Substitutions in a nanobody designed against a bacterial XRE family regulator

Target, an XRE family transcriptional regulator: MGLDQVIGKNIKAFREHLNYTQQEISDYLGISQPAYVKYEKGETVVPLEAMEKLASLYNVEEYDLMEENDQLFQTSVACAYRKTGNVGDLSQISQFQKIVKNYIQMCDELEK

Starting nanobody: EVQLVESGGGLVQAGGSLRLSCVASGITLSPLATAWYRQPPGNERDWVATIRPRGTSYADSVKGRFTVSRDNAKNTLYLQMNSLEPEDTATYYCWDYDGDIWGQGTLVTVSS

The two are predicted to dock like this:
Amino acid sequence: MGLDQVIGKNIKAFREHLNYTQQEISDYLGISQPAYVKYEKGETVVPLEAMEKLASLYNVEEYDLMEENDQLFQTSVACAYRKTGNVGDLSQISQFQKIVKNYIQMCDELEK
Amino acid sequence: EVQLVESGGGLVQAGGSLRLSCVASGITLSPLATAWYRQPPGNERDWVATIRPRGTSYADSVKGRFTVSRDNAKNTLYLQMNSLEPEDTATYYCWDYDGDIWGQGTLVTVSS
């Protein structure tokens, strides 16, 4: 499976599990919904900026979205924000998760 | 200005080996993903191999025969091709994730 197809499968799996619509994610990324649908199908390359935003939203690293790893999906979903209401705060949720992720990474580096 | 330049292609007999190089200039090769693709005569471009921080991936048709590697000091991606077969005949392209750019290709011809 090529890289674009692996990424598309992973971002679709995360989106569906967290109960986000394609429109909600495309709005979060600042792109059209048809353009986002092509990412999920593996038809176009997901740009680095979009990968960074999705990784933050889903509380994973960009390179995690490039791996065929069902255990990653199970582990990361336990930590990701689960949609239960209004979608308007996705950028704020993503920013908070990025801060937490960066703090955890810094703590891991210091404990080496 | 920003470009990828493939080299190392040529004519080789079946069972032989070739090492392809892809030198990036104007950008640093992506730390997330770089890849080799190939386009057989009269066919569509096929994925061959990807190198990422966590490992390498190969198409089934080349697994065990081809090895992708990189030399960050030389900003160069390599493809070592062993046990070449006539079906490996193609133009080989280098691809970089961050720039979403392709090289111009290097032709590999494997004679029987």
């Amino acid at each position: 499976m090529g890289l674009d197809q692996v990424i598309g499968k992973n971002i679709k799996a995360f989106r569906e599990h967290l109960n986000y619509t394609q429109q909600e994610i495309s709005d979060y990324l600042g792109i059209s919904q048809p353009a986002y649908v092509k990412y999920e199908k593996g038809e176009t390359v997901v740009p680095l900026e979009a990968m960074e935003k999705l990784a933050s939203l889903y509380n994973v690293e960009e390179y995690d979205l490039m791996e065929e790893n069902d255990q990653l999906f199970q582990t990361s979903v336990a930590c990701a924000y689960r949609k239960t209401g209004n979608v308007g705060d996705l950028s704020q949720i993503s920013q908070f998760q990025k801060i937490v992720k960066n703090y955890i990474q810094m703590c891991d580096e210091l404990e080496k | 200005e920003v470009q990828l330049v493939e080299s190392g292609g040529g004519l080789v007999q079946a069972g032989g080996s070739l090492r392809l190089s892809c030198v990036a200039s104007g950008i640093t090769l992506s730390p997330l993903a770089t890849a080799w693709y190939r386009q057989p005569p009269g066919n569509e471009r096929d994925w061959v191999a990807t190198i990422r921080p966590r490992g390498t991936s190969y198409a089934d048709s080349v697994k065990g025969r081809f090895t992708v590697s990189r030399d960050n000091a030389k900003n160069t991606l390599y493809l070592q091709m062993n046990s070449l077969e006539p079906e490996d005949t193609a133009t080989y392209y280098c691809w970089d994730y961050d720039g979403d750019i392709w090289g111009q290709g290097t032709l590999v011809t494997v004679s029987s």

The site comprises the target's helical residues Leu3, Asp4, Leu48, Met51, Glu62, Tyr63, Asp64 and Met66, and its loop residues Met1, Gly2, Val45, Val46, Pro47 and Glu67. The nanobody meets it with CDR1 (Leu32), CDR2 (Arg52, Arg54), CDR3 (Trp95, Tyr97) and framework Trp47, numbered sequentially along the chain. All structures and effects described here are computed, not measured.

Each candidate is made from and compared with the baseline, the best design up to that point. Substituted residues are always the nanobody's, and their contact partners the target's.

The first candidate has serine in place of Arg52, valine in place of Pro53 and asparagine in place of Asp100. Arg52 lies against Met66 and forms a salt bridge with Glu67, Pro53 has no stable partner, and Asp100 grazes Val45. The candidate ranks worse and has no reliable pose. Serine may be too short to cover Met66.

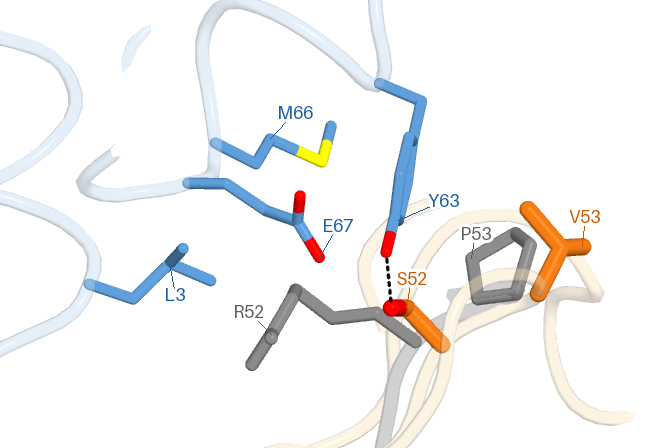
Serine in place of Arg52 and valine in place of Pro53 near target Met66 and Glu67, with old side chains gray, new ones orange and target residues blue. Here and below, any dashes link polar atoms that lie close in one sampled model; the text counts only contacts that most of the models share.

Next, CDR3 takes glycine in place of Tyr97, asparagine in place of Asp98 and glutamate in place of Asp100. Tyr97 contacts Val45, Leu48 and Met66 and hydrogen-bonds to the Val46 backbone, while the aspartates only brush Leu48 and Val45, respectively. Binding is predicted to weaken. The complex is poorly defined, plausibly because glycine leaves a hydrophobic patch uncovered.

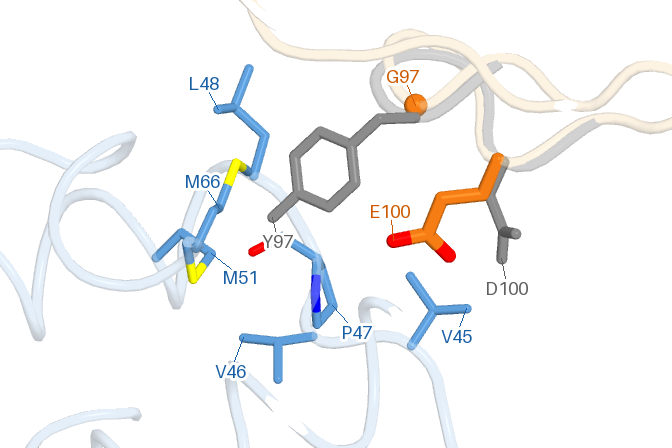
Glycine in place of Tyr97 and glutamate in place of Asp100, overlaid on the baseline pose near target Val45, Val46 and Leu48.

Threonine in place of Arg52 and serine in place of Arg54 come with alanine in place of Asp98, at the edge of Leu48. Arg52 pairs with Glu67, and Arg54 pairs with Asp64 while resting on Tyr63 and Glu67. This is expected to be a weaker binder. Its placement is uncertain, but losing both positive charges beside an acidic stretch is a possible cause.

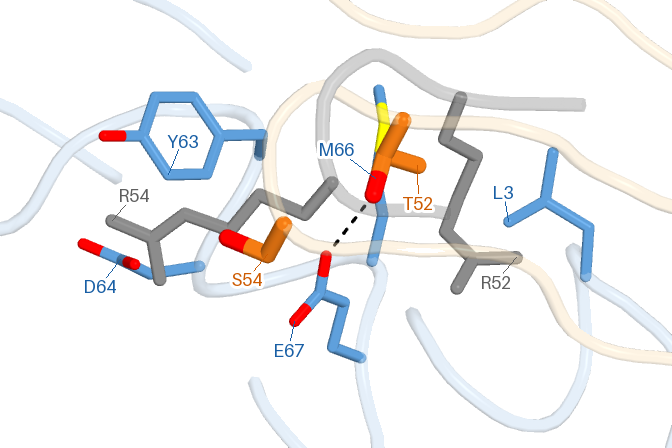
Threonine in place of Arg52 and serine in place of Arg54 near target Asp64, Met66 and Glu67.

Another candidate has isoleucine in place of Leu32, lysine in place of Arg54 and phenylalanine in place of Asp100. Leu32 contacts Glu62 and Met66, Arg54 bridges to Asp64, and Asp100 skims Val45. It ranks worse, without a dependable pose. The first two changes are conservative, so either exact shape matters or the phenylalanine is too bulky.

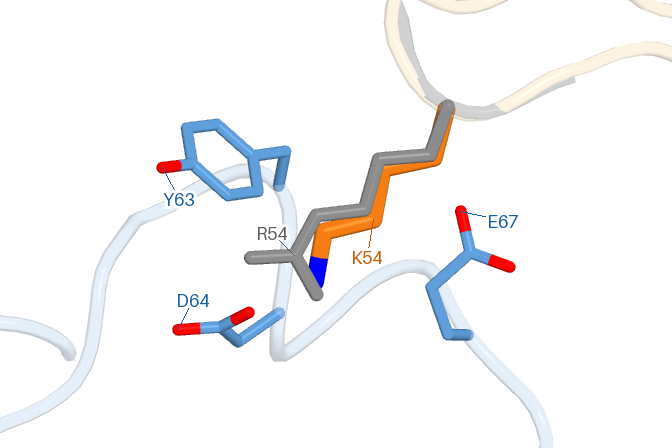
Lysine in place of Arg54, overlaid on the baseline pose near target Tyr63, Asp64 and Glu67.

Leucine in place of Arg52, methionine in place of Tyr97 and isoleucine in place of Asp100 alter the Glu67 salt bridge partner, the residue bonded to Val46 and the light contact with Val45. The set is predicted to weaken binding, and no clear pose emerges. Methionine lacks tyrosine's ring and hydroxyl, which may matter here.

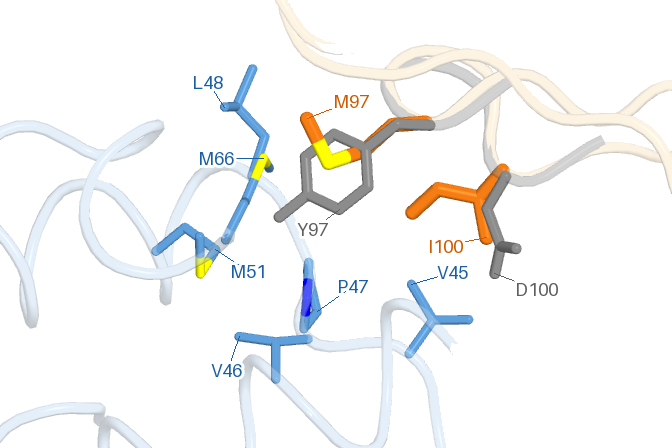
Methionine in place of Tyr97 and isoleucine in place of Asp100, overlaid on the baseline pose near target Val45, Val46 and Leu48.

Leucine in place of Arg52 is then combined with serine in place of Gly55 and asparagine in place of Asp100. Arg52 touches Met66 and Glu67, Gly55 has no lasting contact, and Asp100 borders Val45. The candidate ranks far better and becomes the baseline. Leu52 lies against Met66 and Glu67, Ser55 hydrogen-bonds to Glu67, Pro53 now meets Tyr63, and Asn100 still only grazes Val45. The new bond may compensate for the lost salt bridge, and removing a negative charge may suit this acidic site, but the contributions cannot be separated.

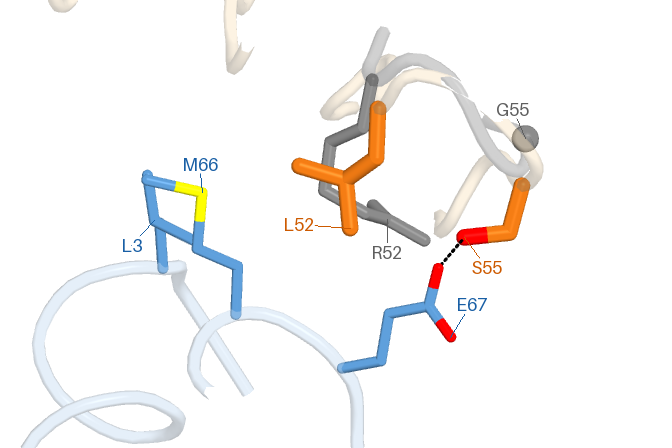
Leucine in place of Arg52 and serine in place of Gly55 near target Met66 and Glu67.

Threonine in place of Asp98, which scarcely reaches Leu48, is tested alone. It is predicted to strengthen binding and is carried forward. The contact stays marginal and does not explain the gain, though a neutral residue may sit more easily beside leucine.

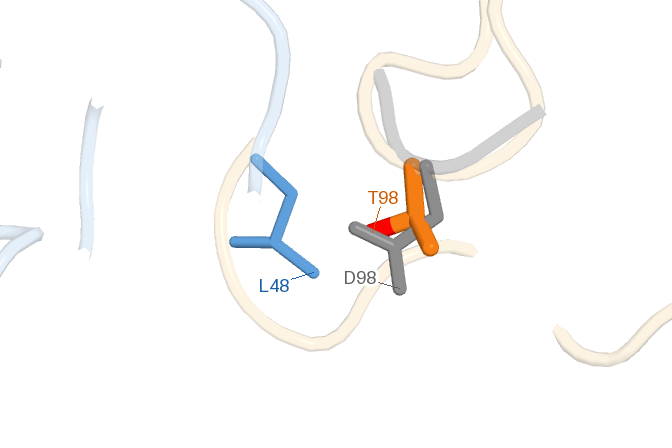
Threonine in place of Asp98 beside target Leu48.

Alanine in place of Thr34, which has no regular partner, accompanies arginine in place of Leu52, on Met66 and Glu67, and aspartate in place of Asn100, beside Val45. A much weaker binder is expected. Arg52 keeps both partners and hydrogen-bonds to the Met66 backbone, but forms no salt bridge, and neither Ala34 nor Asp100 holds a contact. Despite further new contacts with Leu3, Tyr63 and Glu67, the two reversions may undo the earlier gain, or Thr34 may help support the nanobody's fold.

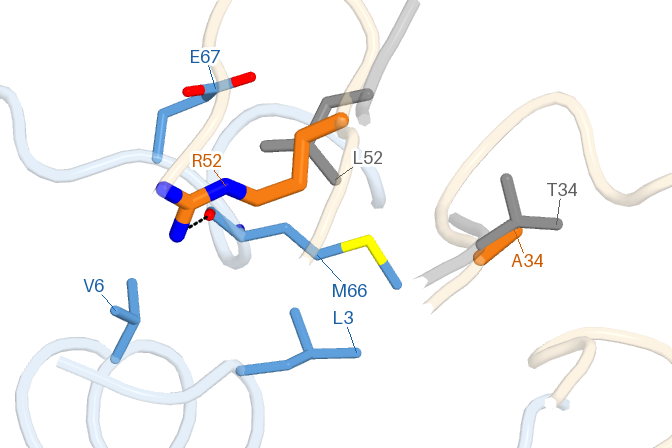
Arginine in place of Leu52 and alanine in place of Thr34 near target Leu3, Met66 and Glu67.

The next substitution is tyrosine in place of Trp95, which rests on Leu3 and Val45. It ranks far worse. Tyr95 loses Leu3 and only just reaches Val45, although Tyr97 picks up Leu3 and Leu32 picks up Tyr63. The larger indole ring is probably needed to span the two aliphatic side chains.

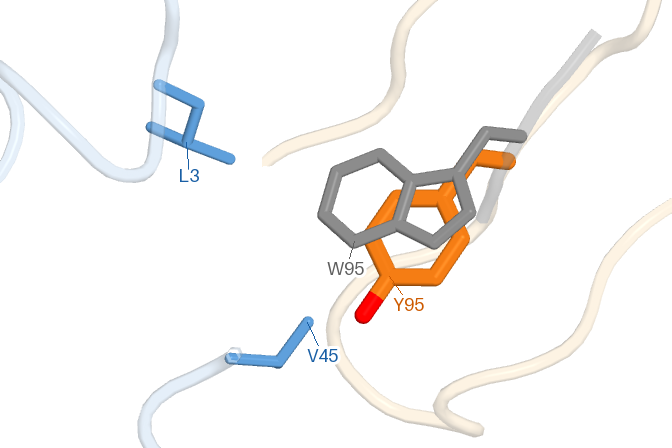
Tyrosine in place of Trp95 near target Leu3 and Val45.

Asparagine in place of Leu32 changes the CDR1 contact with Glu62 and Met66. Predicted binding weakens sharply, and the nanobody cannot be placed reliably. The residues are similar in size, which suggests that Met66 needs a hydrophobic partner here.

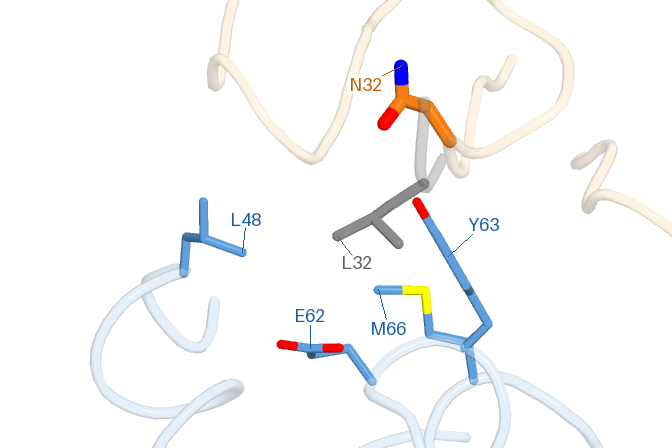
Asparagine in place of Leu32 near target Glu62 and Met66.

Serine in place of Ala33, glutamine in place of Leu52 and leucine in place of Ser55 follow. Ala33 brushes Leu3 and Met66, Leu52 covers Met66 and Glu67, and Ser55 bonds to Glu67. The result ranks far worse. Ser33 remains marginal, Gln52 trades packing for a hydrogen bond to the Met66 backbone, and Leu55 lies against Glu67. Arg54 gains a salt bridge with Glu67 and Leu32 reaches Tyr63, but Trp47 loses Met1 and Gly2, and Trp95 loses Val45. That loss of packing probably outweighs the additions.

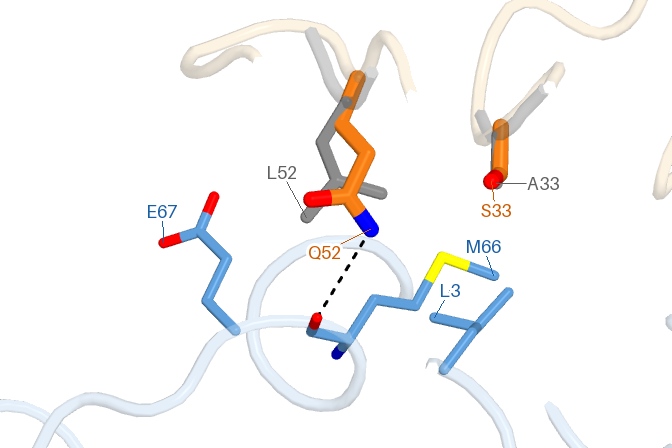
Glutamine in place of Leu52 and serine in place of Ala33 near target Leu3, Met66 and Glu67.

Threonine in place of Leu52, asparagine in place of Arg54 and isoleucine in place of Trp95 affect contacts with Met66 and Glu67, with Tyr63, and with Leu3 and Val45, respectively. This candidate is expected to bind far more weakly. Its pose is unresolved, perhaps because smaller side chains leave gaps across the interface.

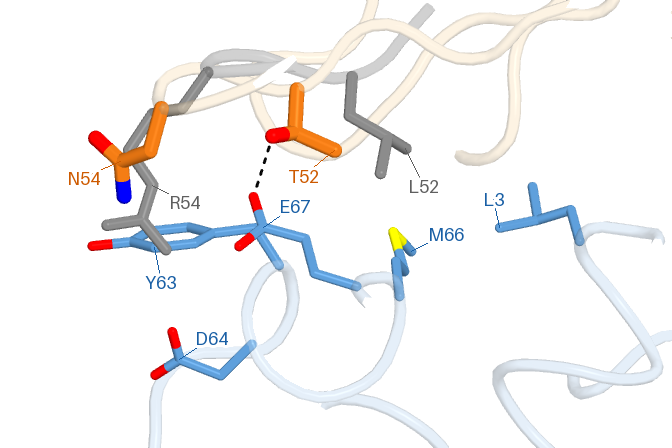
Threonine in place of Leu52 and asparagine in place of Arg54 near target Tyr63, Met66 and Glu67.

Serine in place of Arg54 and asparagine in place of Ser55 are joined by tryptophan in place of Tyr97. Arg54 rests on Tyr63, Ser55 bonds to Glu67, and Tyr97 bonds to Val46 amid Val45, Leu48 and Met66. The combination ranks far worse and yields no trustworthy pose. Serine may fall short of Tyr63, and tryptophan may not reproduce tyrosine's hydrogen bond.

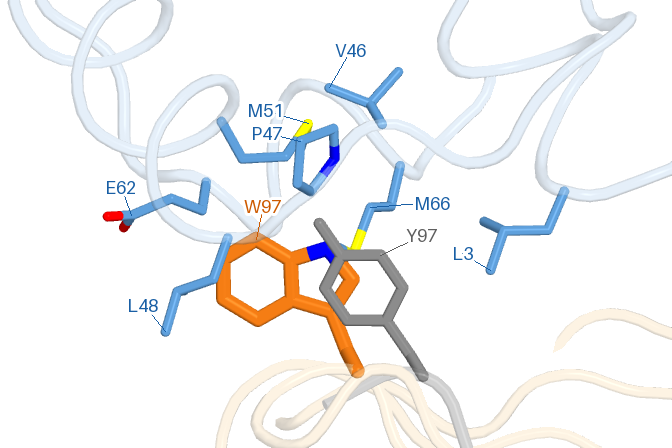
Tryptophan in place of Tyr97 near target Val46, Leu48 and Met66.

Tyrosine in place of Asn100 puts a ring at a position that only skims Val45. It is predicted to weaken binding greatly, leaving the complex ill defined. So slight a contact does not explain this, though the ring could crowd the interface or reshape CDR3.

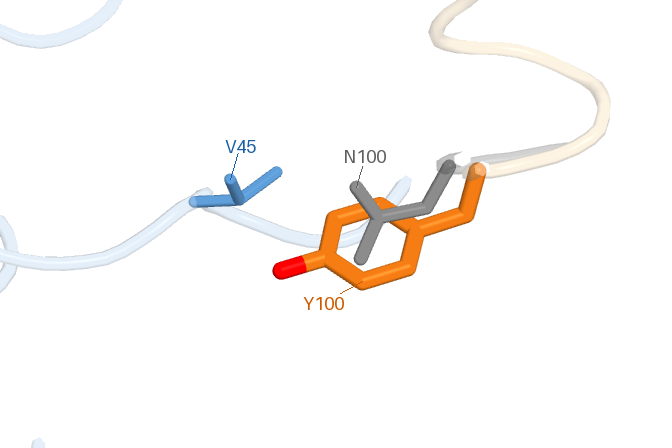
Tyrosine in place of Asn100, overlaid on the baseline pose beside target Val45.

A further candidate has tyrosine in place of Leu32, lysine in place of Leu52 and glycine in place of Ser55. Leu32 touches Glu62 and Met66, Leu52 touches Met66 and Glu67, and Ser55 bonds to Glu67. It is expected to be a stronger binder and becomes the baseline. Tyr32 keeps leucine's partners and adds Leu48 and Tyr63. Lys52 retains its packing and forms a salt bridge with Glu67, while Gly55 makes no stable contact. Arg54 also gains Glu67, and Tyr97 gains Leu3. The broader ring and the charge pair likely offset the lost serine bond, though neither is tested alone.

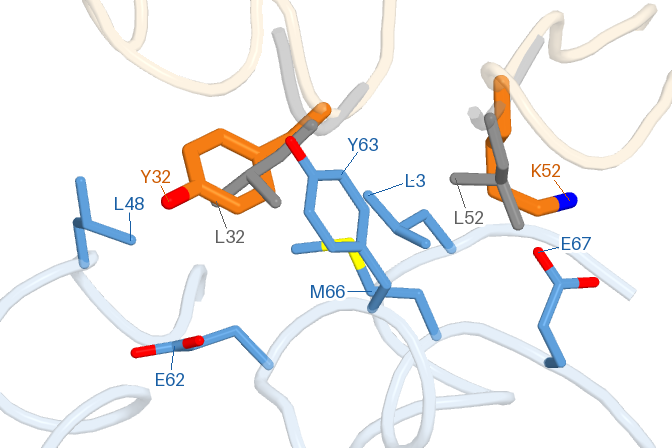
Tyrosine in place of Leu32 and lysine in place of Leu52 near target Leu48, Tyr63, Met66 and Glu67.

Serine in place of Pro31 is tried with arginine in place of Tyr32 and tryptophan in place of Tyr97. Pro31 grazes Tyr63, Tyr32 spans Leu48, Glu62, Tyr63 and Met66, and Tyr97 contacts Leu3, Val45, Val46 and Met66. The candidate ranks far worse, with no convincing pose. Replacing both tyrosines probably disrupts the packing around Met66.

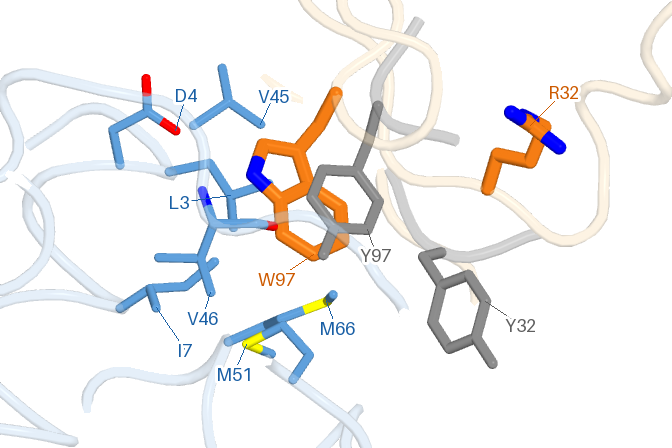
Arginine in place of Tyr32 and tryptophan in place of Tyr97, overlaid on the baseline pose near target Leu3, Val45 and Met66.

The best design overall carries Tyr32, Lys52, Thr98 and Asn100. It ranks far better than the starting nanobody, and its predicted interface is moderately confident.

Final nanobody: EVQLVESGGGLVQAGGSLRLSCVASGITLSPYATAWYRQPPGNERDWVATIKPRGTSYADSVKGRFTVSRDNAKNTLYLQMNSLEPEDTATYYCWDYTGNIWGQGTLVTVSS

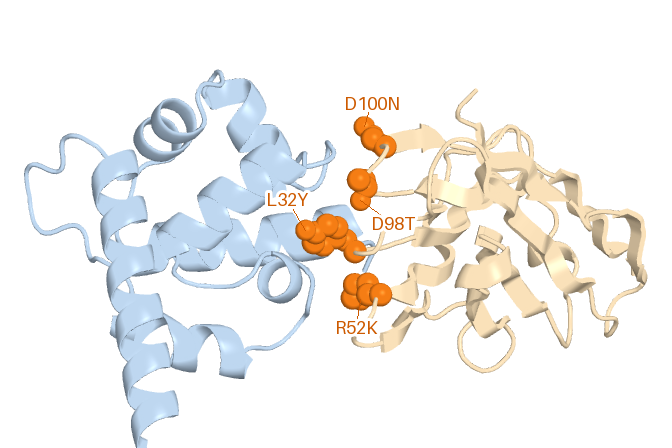
The final complex, with the target pale blue, the nanobody pale orange and the side chains that differ from the start as orange spheres.

The predictions favor aromatic cover for the target's hydrophobic surface: nanobody Trp95 on Leu3 and Val45, Tyr97 on Leu3, Val45 and Met66 with a hydrogen bond to the Val46 backbone, and Tyr32 across Leu48, Tyr63 and Met66. Framework Trp47, never varied, covers Met1 and Gly2. At the acidic edge they favor nanobody Arg54 near Tyr63 and Asp64, and a side chain at 52 that packs on Met66 while Glu67 has a polar partner, either Lys52 itself or Ser55 alongside Leu52. Modest, neutral residues suit nanobody positions 98 and 100.

Single substitutions argue against asparagine at 32, tyrosine at 95 or 100, and aspartate at 98. Shortening 52 to serine or threonine, or replacing Arg54 or Tyr97, also appears unfavorable, although that evidence comes only from combined substitutions.